# Mutating a minibinder against a Lactobacillus pasteurii Rpn protein

The binder covers a surface built from helices near the target's N-terminus, neighbouring loops and a strand near its C-terminus. The target is an Rpn family recombination-promoting nuclease/putative transposase from Lactobacillus pasteurii, possibly just one domain of it. All structures and binding outcomes here are computed, not measured.

Target sequence: MAEKDKVEKLFFSHRDIFADVFNCCVFNGRQAVDSKKLVDSDTESQYSDHQNQHHTQFRDLVKGYQEGKRTLVLFGIENQSKVDSLMPARVLNYNISSYAKQFGSGADKLYPVMTIVLYFGQKRWKASRKLEDLFDLENFPELKQYMPKMEIKVVEV

Starting binder, with 85 residues and three helices: EEEEEEEERRRRRRFFRRAQRLIEEIRENNDDDDDDDDDDDDIEEKVEELYELYREFKRNDDDGVFLFFQVLRQFKELFEEQRRR

Here is the predicted structure of the unmutated complex.
Amino acid sequence: MAEKDKVEKLFFSHRDIFADVFNCCVFNGRQAVDSKKLVDSDTESQYSDHQNQHHTQFRDLVKGYQEGKRTLVLFGIENQSKVDSLMPARVLNYNISSYAKQFGSGADKLYPVMTIVLYFGQKRWKASRKLEDLFDLENFPELKQYMPKMEIKVVEV
Amino acid sequence: EEEEEEEERRRRRRFFRRAQRLIEEIRENNDDDDDDDDDDDDIEEKVEELYELYREFKRNDDDGVFLFFQVLRQFKELFEEQRRR
């Protein structure tokens, strides 16, 4: 792990800093995320269950937002220093793994997964933030209406 | 009113100078290729110091979230400057 990434991970792993990221960037300053309800819960078991692939997709900054024993949201932070044109697909892959764990354990409803990208690079993030823009549909344009749609949140620092 | 704004600007400037110094100390420890000594504990200690500085500042400033993003910018610029050298 590069030293910059280690420093960022250590700093952003604090619950109140983690909460501030989402309150500022997703909830527009409203104090929607109470840092006292954030836990490093089953995210560590996620590390063991998904050992073969998963830890390379999460920058290891994931916390569950809980009321009592009920998880309401899984929040994730992905730190980036370069523009990655496939970032919407990477975020989808992370989110789908969490949803698969949820329904694999018998859940009738999924709690949402919200991943934010903190971008520290100097160049503007000009790549698309929409998953649906990533597909090469030149040979089959009719498939466009069936492609998944998802927009990621990228915060240019 | 003007006196209160000026005091707030001075407090923010002290915070950013202290934060910048801590980040620079982290960068300097990272640049020493050689050393035999236990520099990894220093990095963690400096990051914890930065976190405590953030908490102190947030407690005393109504715009704590805005100032949080100023700390993020210090990380960004400091590491970019090192890369150019």

Each variant mutates the running best, initially the starting binder, and is compared with it.

## 1. K58N, F68V, K76Q and F79E

Binder Lys58 salt-bridges target Asp20, while Phe68 touches target Val21 and Phe79 target Lys4. Binder Lys76 hydrogen-bonds to the target backbone at Gly121 and Val157. Are these mutations predicted to harm or help the complex?

Neither, so the start remains the running best. The binder shifts and loses those polar bonds, but Val68 reaches target Phe11, Phe12 and Ile17, which may compensate.

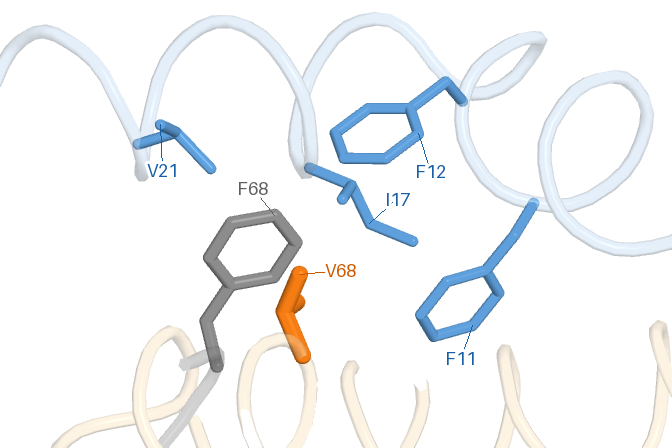
F68V with target Phe11, Phe12, Ile17 and Val21; in close-ups, old side chains are gray, new ones orange and target residues blue. Dashes in these pictures mark polar contacts in a single prediction; the text counts only contacts that most of the models share.

## 2. V47A and F79Q

Binder Val47, in helix 2, rests against target Val7, Leu10 and Phe11. Phe79, in helix 3, touches target Lys4. Is this pair expected to enhance or reduce affinity?

It is expected to reduce it, and no reliable complex emerges. Position 79 has just tolerated a polar residue, so suspicion falls on alanine underfilling a hydrophobic patch.

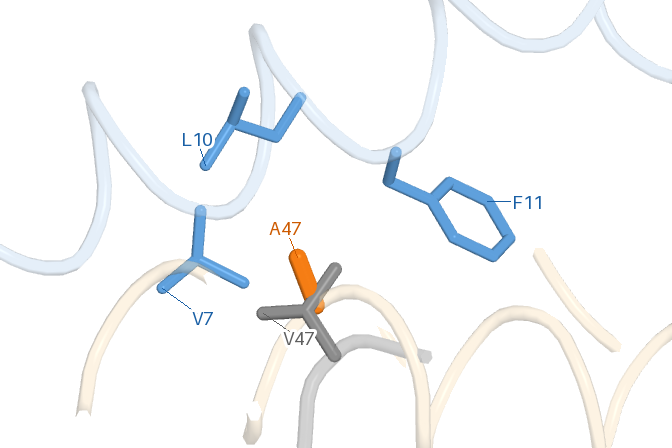
V47A with target Val7, Leu10 and Phe11.

## 3. F68Y, F69R, L72K and F79I

In binder helix 3, Phe68 meets target Val21, Phe69 target Val155, and Phe79 target Lys4. Binder Leu72 lies against target Phe12, Phe120 and Val157. How is the predicted favourability of binding affected?

It drops sharply, leaving the pose uncertain. Burying two positive charges against nonpolar side chains is a plausible cause.

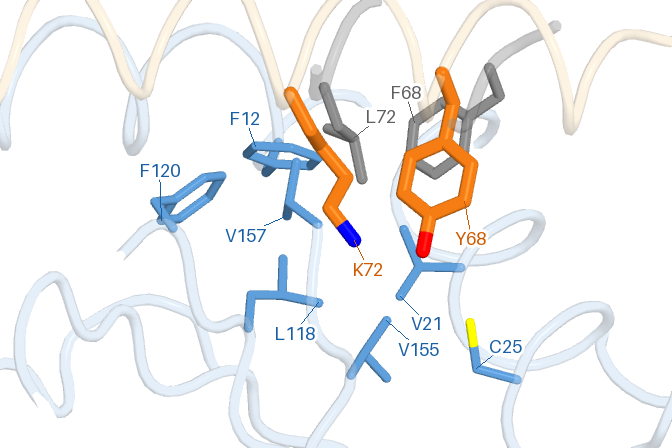
F68Y and L72K with target Phe12, Val21, Phe120 and Val157.

## 4. D39I and R73K

Binder Asp39 sits in a loop without lasting target contact, and Arg73 only grazes target Val157. Is the prediction better, worse or a tie?

A tie, so the running best stands. The replacements are just as peripheral, and the lysine keeps the positive charge.

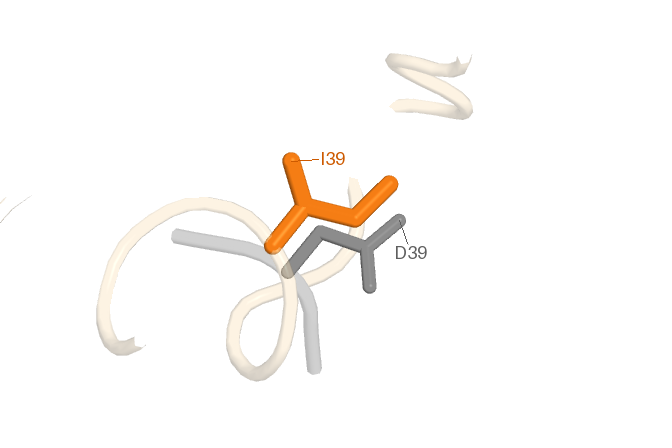
D39I, with no target residue near enough to draw.

## 5. D63F and F69L

Binder Asp63, in a loop, makes no consistent contact, while Phe69 touches target Val155. Does the model suggest these mutations favour or disfavour binding?

They are predicted to favour it, and the variant becomes the running best. Leu69 now meets target Cys24, and Phe63 brushes target Asp20. Leucine may fit better here, or removing a negative charge near that aspartate may help.

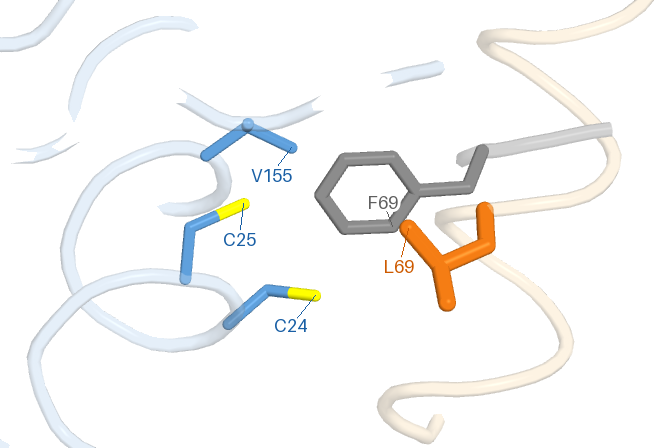
F69L with target Cys24, Cys25 and Val155.

## 6. E44W and K58Y

Both binder residues lie in helix 2 and form salt bridges, Glu44 with target Lys6 and Lys58 with target Asp20. Does replacing them improve predicted binding?

No, it worsens. Trp44 touches target Leu10, Tyr58 finds no regular partner, and the binder shifts, taking Phe68 off target Val21. Losing the Asp20 bridge was tolerated in variant 1, so the bulky rings may be the problem.

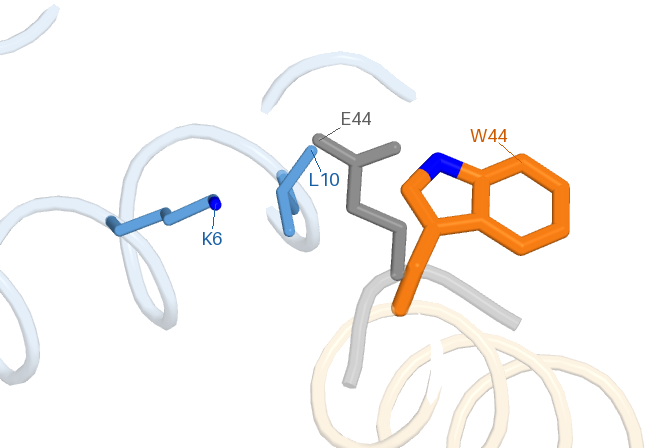
E44W with target Lys6 and Leu10.

## 7. D40K, V47W, L50S and R55N

Binder Asp40 lies near the like-charged target Glu3, and Arg55 skims target Asp16. Binder Val47 and Leu50 both press on target Phe11. Is this set predicted to be harmful or helpful?

Very harmful, with no dependable pose. Tryptophan may crowd Phe11 while serine strips away its hydrophobic cover, outweighing any relief of charge repulsion.

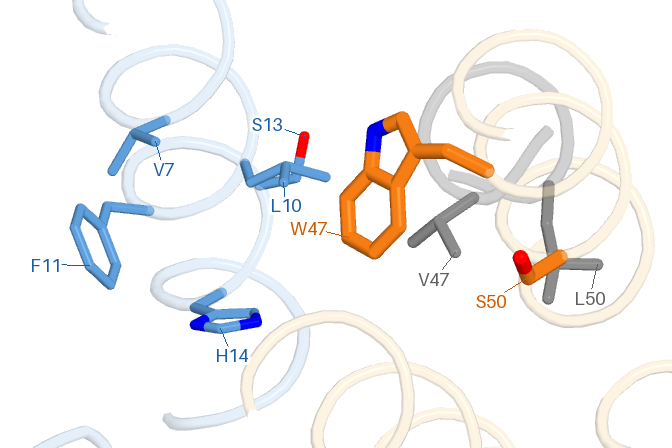
V47W and L50S with target Val7, Leu10 and Phe11.

## 8. L50V, Y54N, V71N and F75Y

Binder Leu50, Tyr54, Phe75 and, marginally, Val71 surround target Phe11. Tyr54 also covers target Ile17 and hydrogen-bonds to Asp20. Should we expect enhanced or reduced affinity?

Greatly reduced affinity is expected, and the model finds no convincing complex. Each replacement is smaller or more polar, which probably leaves Phe11 poorly buried.

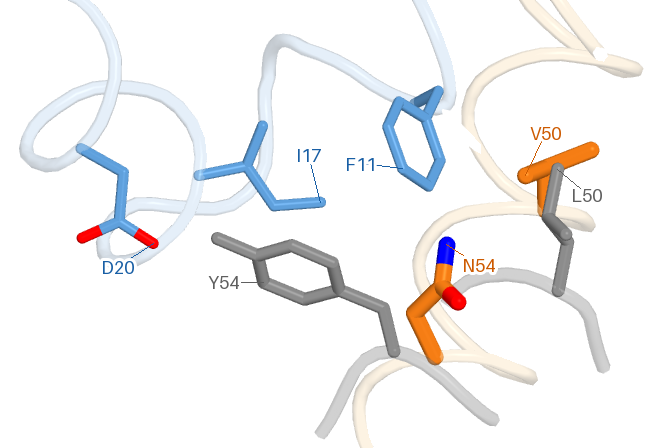
Y54N and L50V, overlaid on the earlier pose, with target Phe11, Ile17 and Asp20.

## 9. E6R, D41E, E44R and R83Y

Binder Glu44 pairs with target Lys6, whereas Glu6, Asp41 and Arg83 have no stable partner on the target. What happens to the computed favourability of binding?

It goes up, and all four mutations join the running best. Arg44 salt-bridges target Asp5 and touches Leu10. Tyr83 hydrogen-bonds to target Glu8 and touches Ser81. The other two make no lasting contact, so positions 44 and 83 are the likelier contributors, apparently suiting this acidic edge.

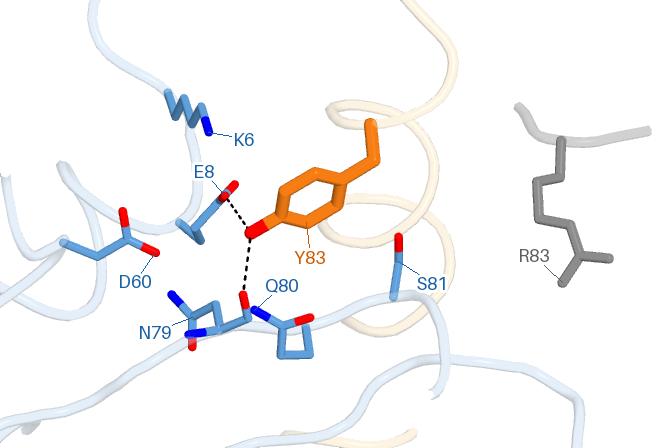
R83Y with target Glu8, Ser81 and neighbouring residues.

## 10. V65I and R73K

In binder helix 3, Val65 touches target Cys24, and Arg73 now rests on target Val157. Does the variant model as better, worse or tied?

Worse. Ile65 adds contact with target Asp20 and Lys73 bonds to the target's Val157 backbone, but the binder moves and Phe68 leaves target Asp20, Val21 and Cys24. R73K appeared in an earlier tie, hinting that the larger isoleucine is responsible.

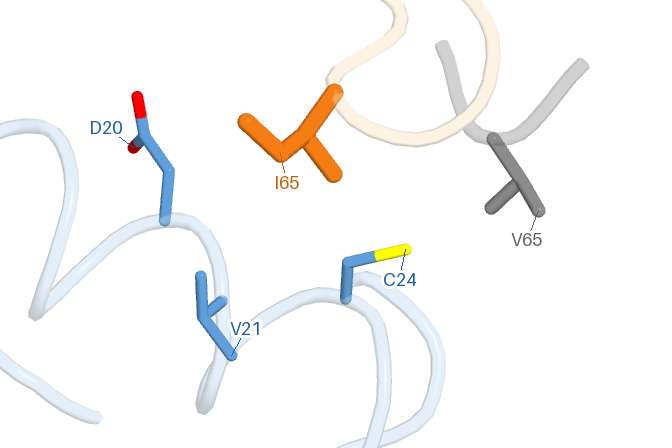
V65I with target Asp20, Val21 and Cys24.

## 11. D33W and Q82I

Binder Asp33 is a loop residue with no regular target contact. Gln82, late in helix 3, touches target Lys6 and Val7. Is binding predicted to be favoured or disfavoured?

Disfavoured. Trp33 reaches target Glu3, Ile82 loses its contacts, and the pose changes. The contacts do not clearly explain the decline.

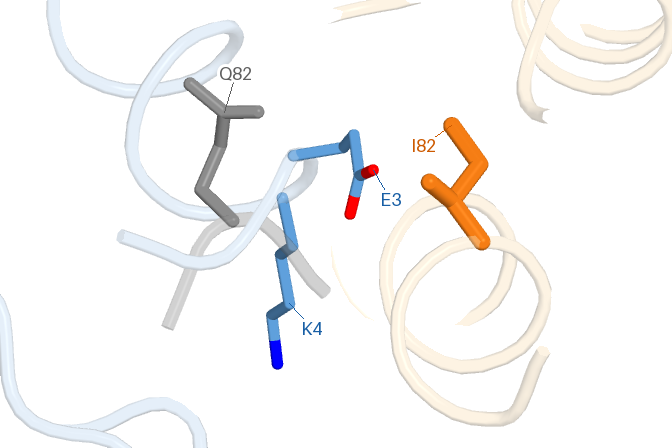
Q82I with target Glu3 and Lys4.

## 12. E48I and L72A

Binder Glu48 hydrogen-bonds to target His14, and Leu72 sits against target Phe12 and Val157. Do these mutations improve modelled binding?

No, it is predicted to be far worse. Ile48 cannot make the hydrogen bond, and Ala72 lies by target Phe11 and Phe12 in a shifted pose. Losing a polar anchor and hydrophobic bulk together probably explains it.

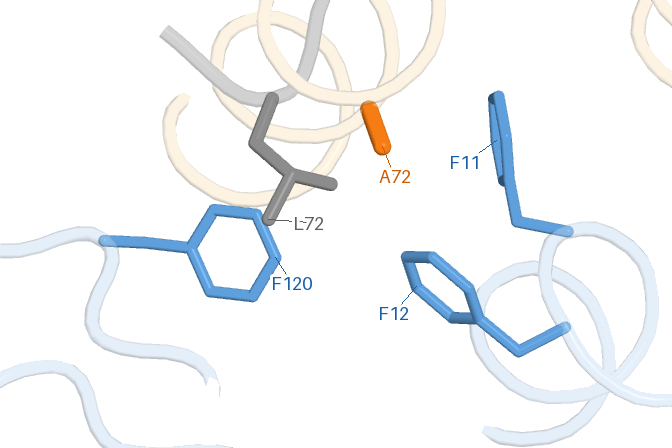
L72A with target Phe11, Phe12 and Phe120.

## 13. E80I and Q82E

Binder Glu80 lightly brushes the target loop around Phe120, while Gln82 contacts target Lys6 and Val7. Is the predicted effect harmful or helpful?

It is roughly neutral, and the running best is unchanged. Ile80 settles on target Phe120 and Glu82 disengages, so a gain may offset a loss.

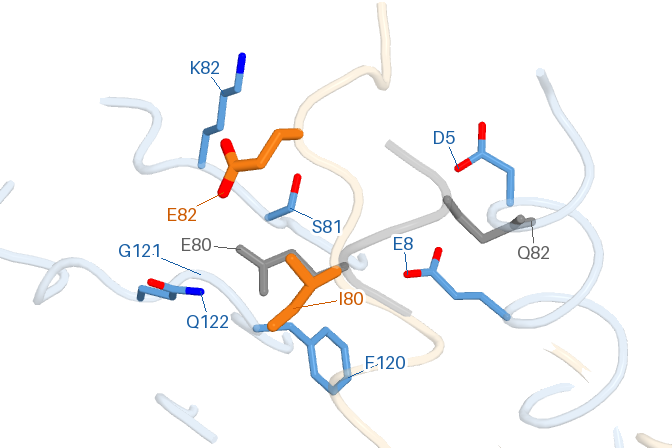
E80I and Q82E with target Glu8, Phe120, Gly121 and Gln122.

## 14. V47W and K76Y

Binder Val47 touches target Val7, Leu10 and Phe11. Binder Lys76 bonds to the target backbone at Gly121 and Val157. Is affinity expected to rise or fall?

It is expected to fall steeply. Trp47 loses target Leu10, Tyr76 bonds to target Glu8 instead, and the binder is displaced. Variant 1 tolerated losing the backbone bonds, so excess bulk seems likelier, especially as V47W also features in variant 7.

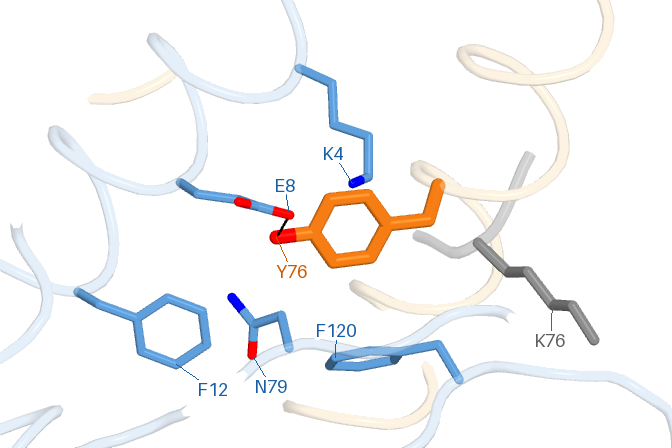
K76Y with target Lys4, Glu8, Phe12 and Phe120.

## 15. D34P and F75L

Binder Asp34, in a loop, has no persistent target contact, while Phe75 leans on target Phe11. How does predicted binding favourability change?

It goes down, although Leu75 still touches target Phe11. Leucine may cover that ring less well, or proline may constrain the loop unhelpfully.

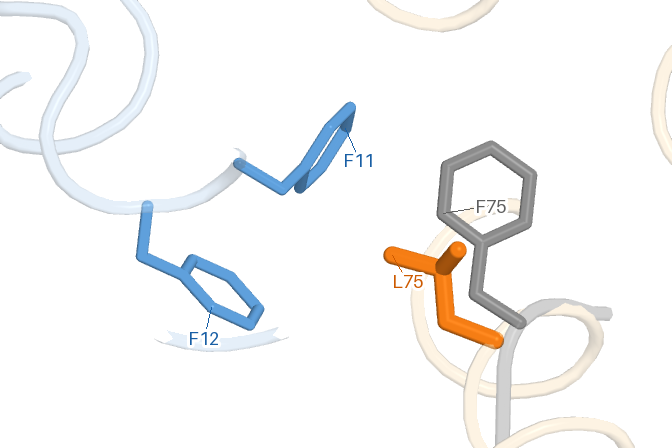
F75L with target Phe11 and Phe12.

## 16. Y54N and F79N

Binder Tyr54 covers target Phe11 and Ile17 and bonds to Asp20. Binder Phe79 now nestles among target Val7, Glu8, Phe11, Phe12 and Phe120. Is the prediction better, worse or a tie?

Far worse, with no trustworthy pose. Small polar asparagines probably cannot fill either site. Position 79 is much more enclosed than when it tolerated glutamate.

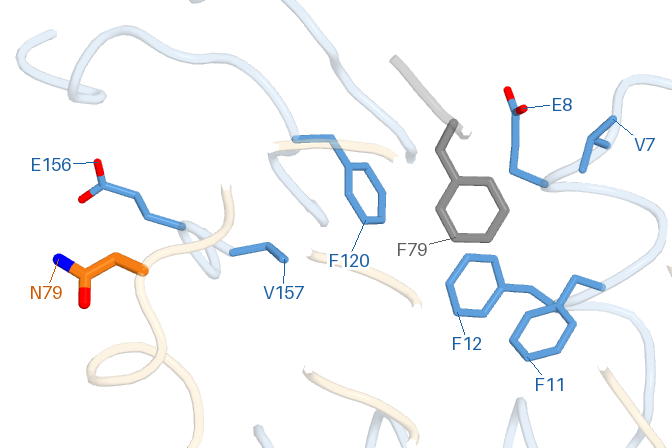
F79N, overlaid on the earlier pose, with target Val7, Glu8, Phe11, Phe12 and Phe120.

## 17. K58R and Q82Y

Binder Lys58 salt-bridges target Asp20, and Gln82 touches target Lys6 and Val7. Are these mutations predicted to favour or disfavour binding?

They strongly favour it in the model, giving a new running best. Arg58 keeps the bridge, packs against Asp20 and hydrogen-bonds to target Gln31 as the pose adjusts. Tyr82 makes no lasting contact. Arginine's broad guanidinium group, able to serve two partners, is the likelier cause, though it is never tested alone.

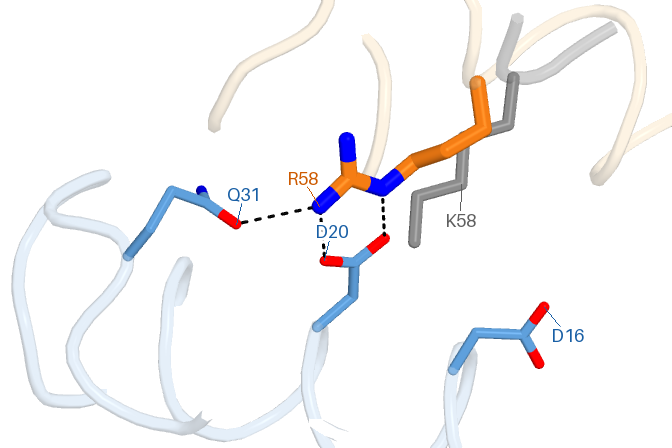
K58R with target Asp16, Asp20 and Gln31.

## What this target wants

Variant 17 is the best overall, with a confidently modelled interface and far better predicted binding than the start. It carries E6R, D41E, E44R, K58R, D63F, F69L, Q82Y and R83Y.

Final binder: EEEEEREERRRRRRFFRRAQRLIEEIRENNDDDDDDDDDDEDIREKVEELYELYREFRRNDDFGVFLFLQVLRQFKELFEEYYRR

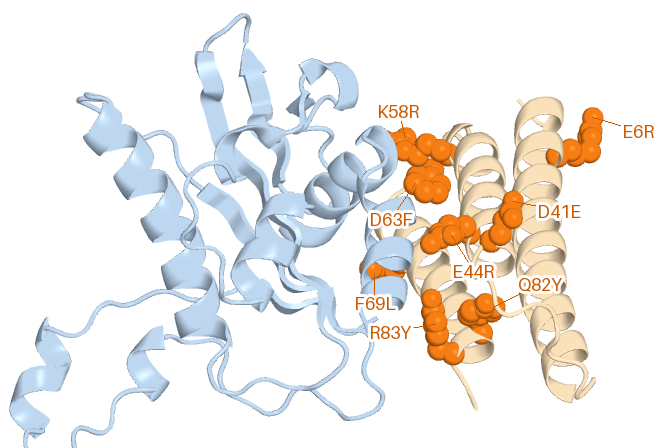
The final complex, with the target pale blue, the binder pale orange and side chains that differ from the start as orange spheres.

The predictions favour a fitted hydrophobic core around target Phe11 and Phe12, supplied by binder Val47, Leu50, Leu72 and Phe75. Binder Tyr51 and Tyr54 cover target Ile17 while hydrogen-bonding to Asp16 and Asp20. Binder Val65 and Phe68 cover target Cys24, and Phe79 lies over target Val7.

At the rim, they favour arginines at binder positions 44 and 58, which finish paired with target Glu3 and Asp20. The best design also keeps Glu48 bonded to target His14 and Lys76 to the target backbone.

The predictions argue against resizing binder Val47, enlarging Val65, shrinking Tyr54, Leu72 or Phe75, and putting polar or charged groups in the core. Because every variant combines mutations, these preferences for single positions remain inferences.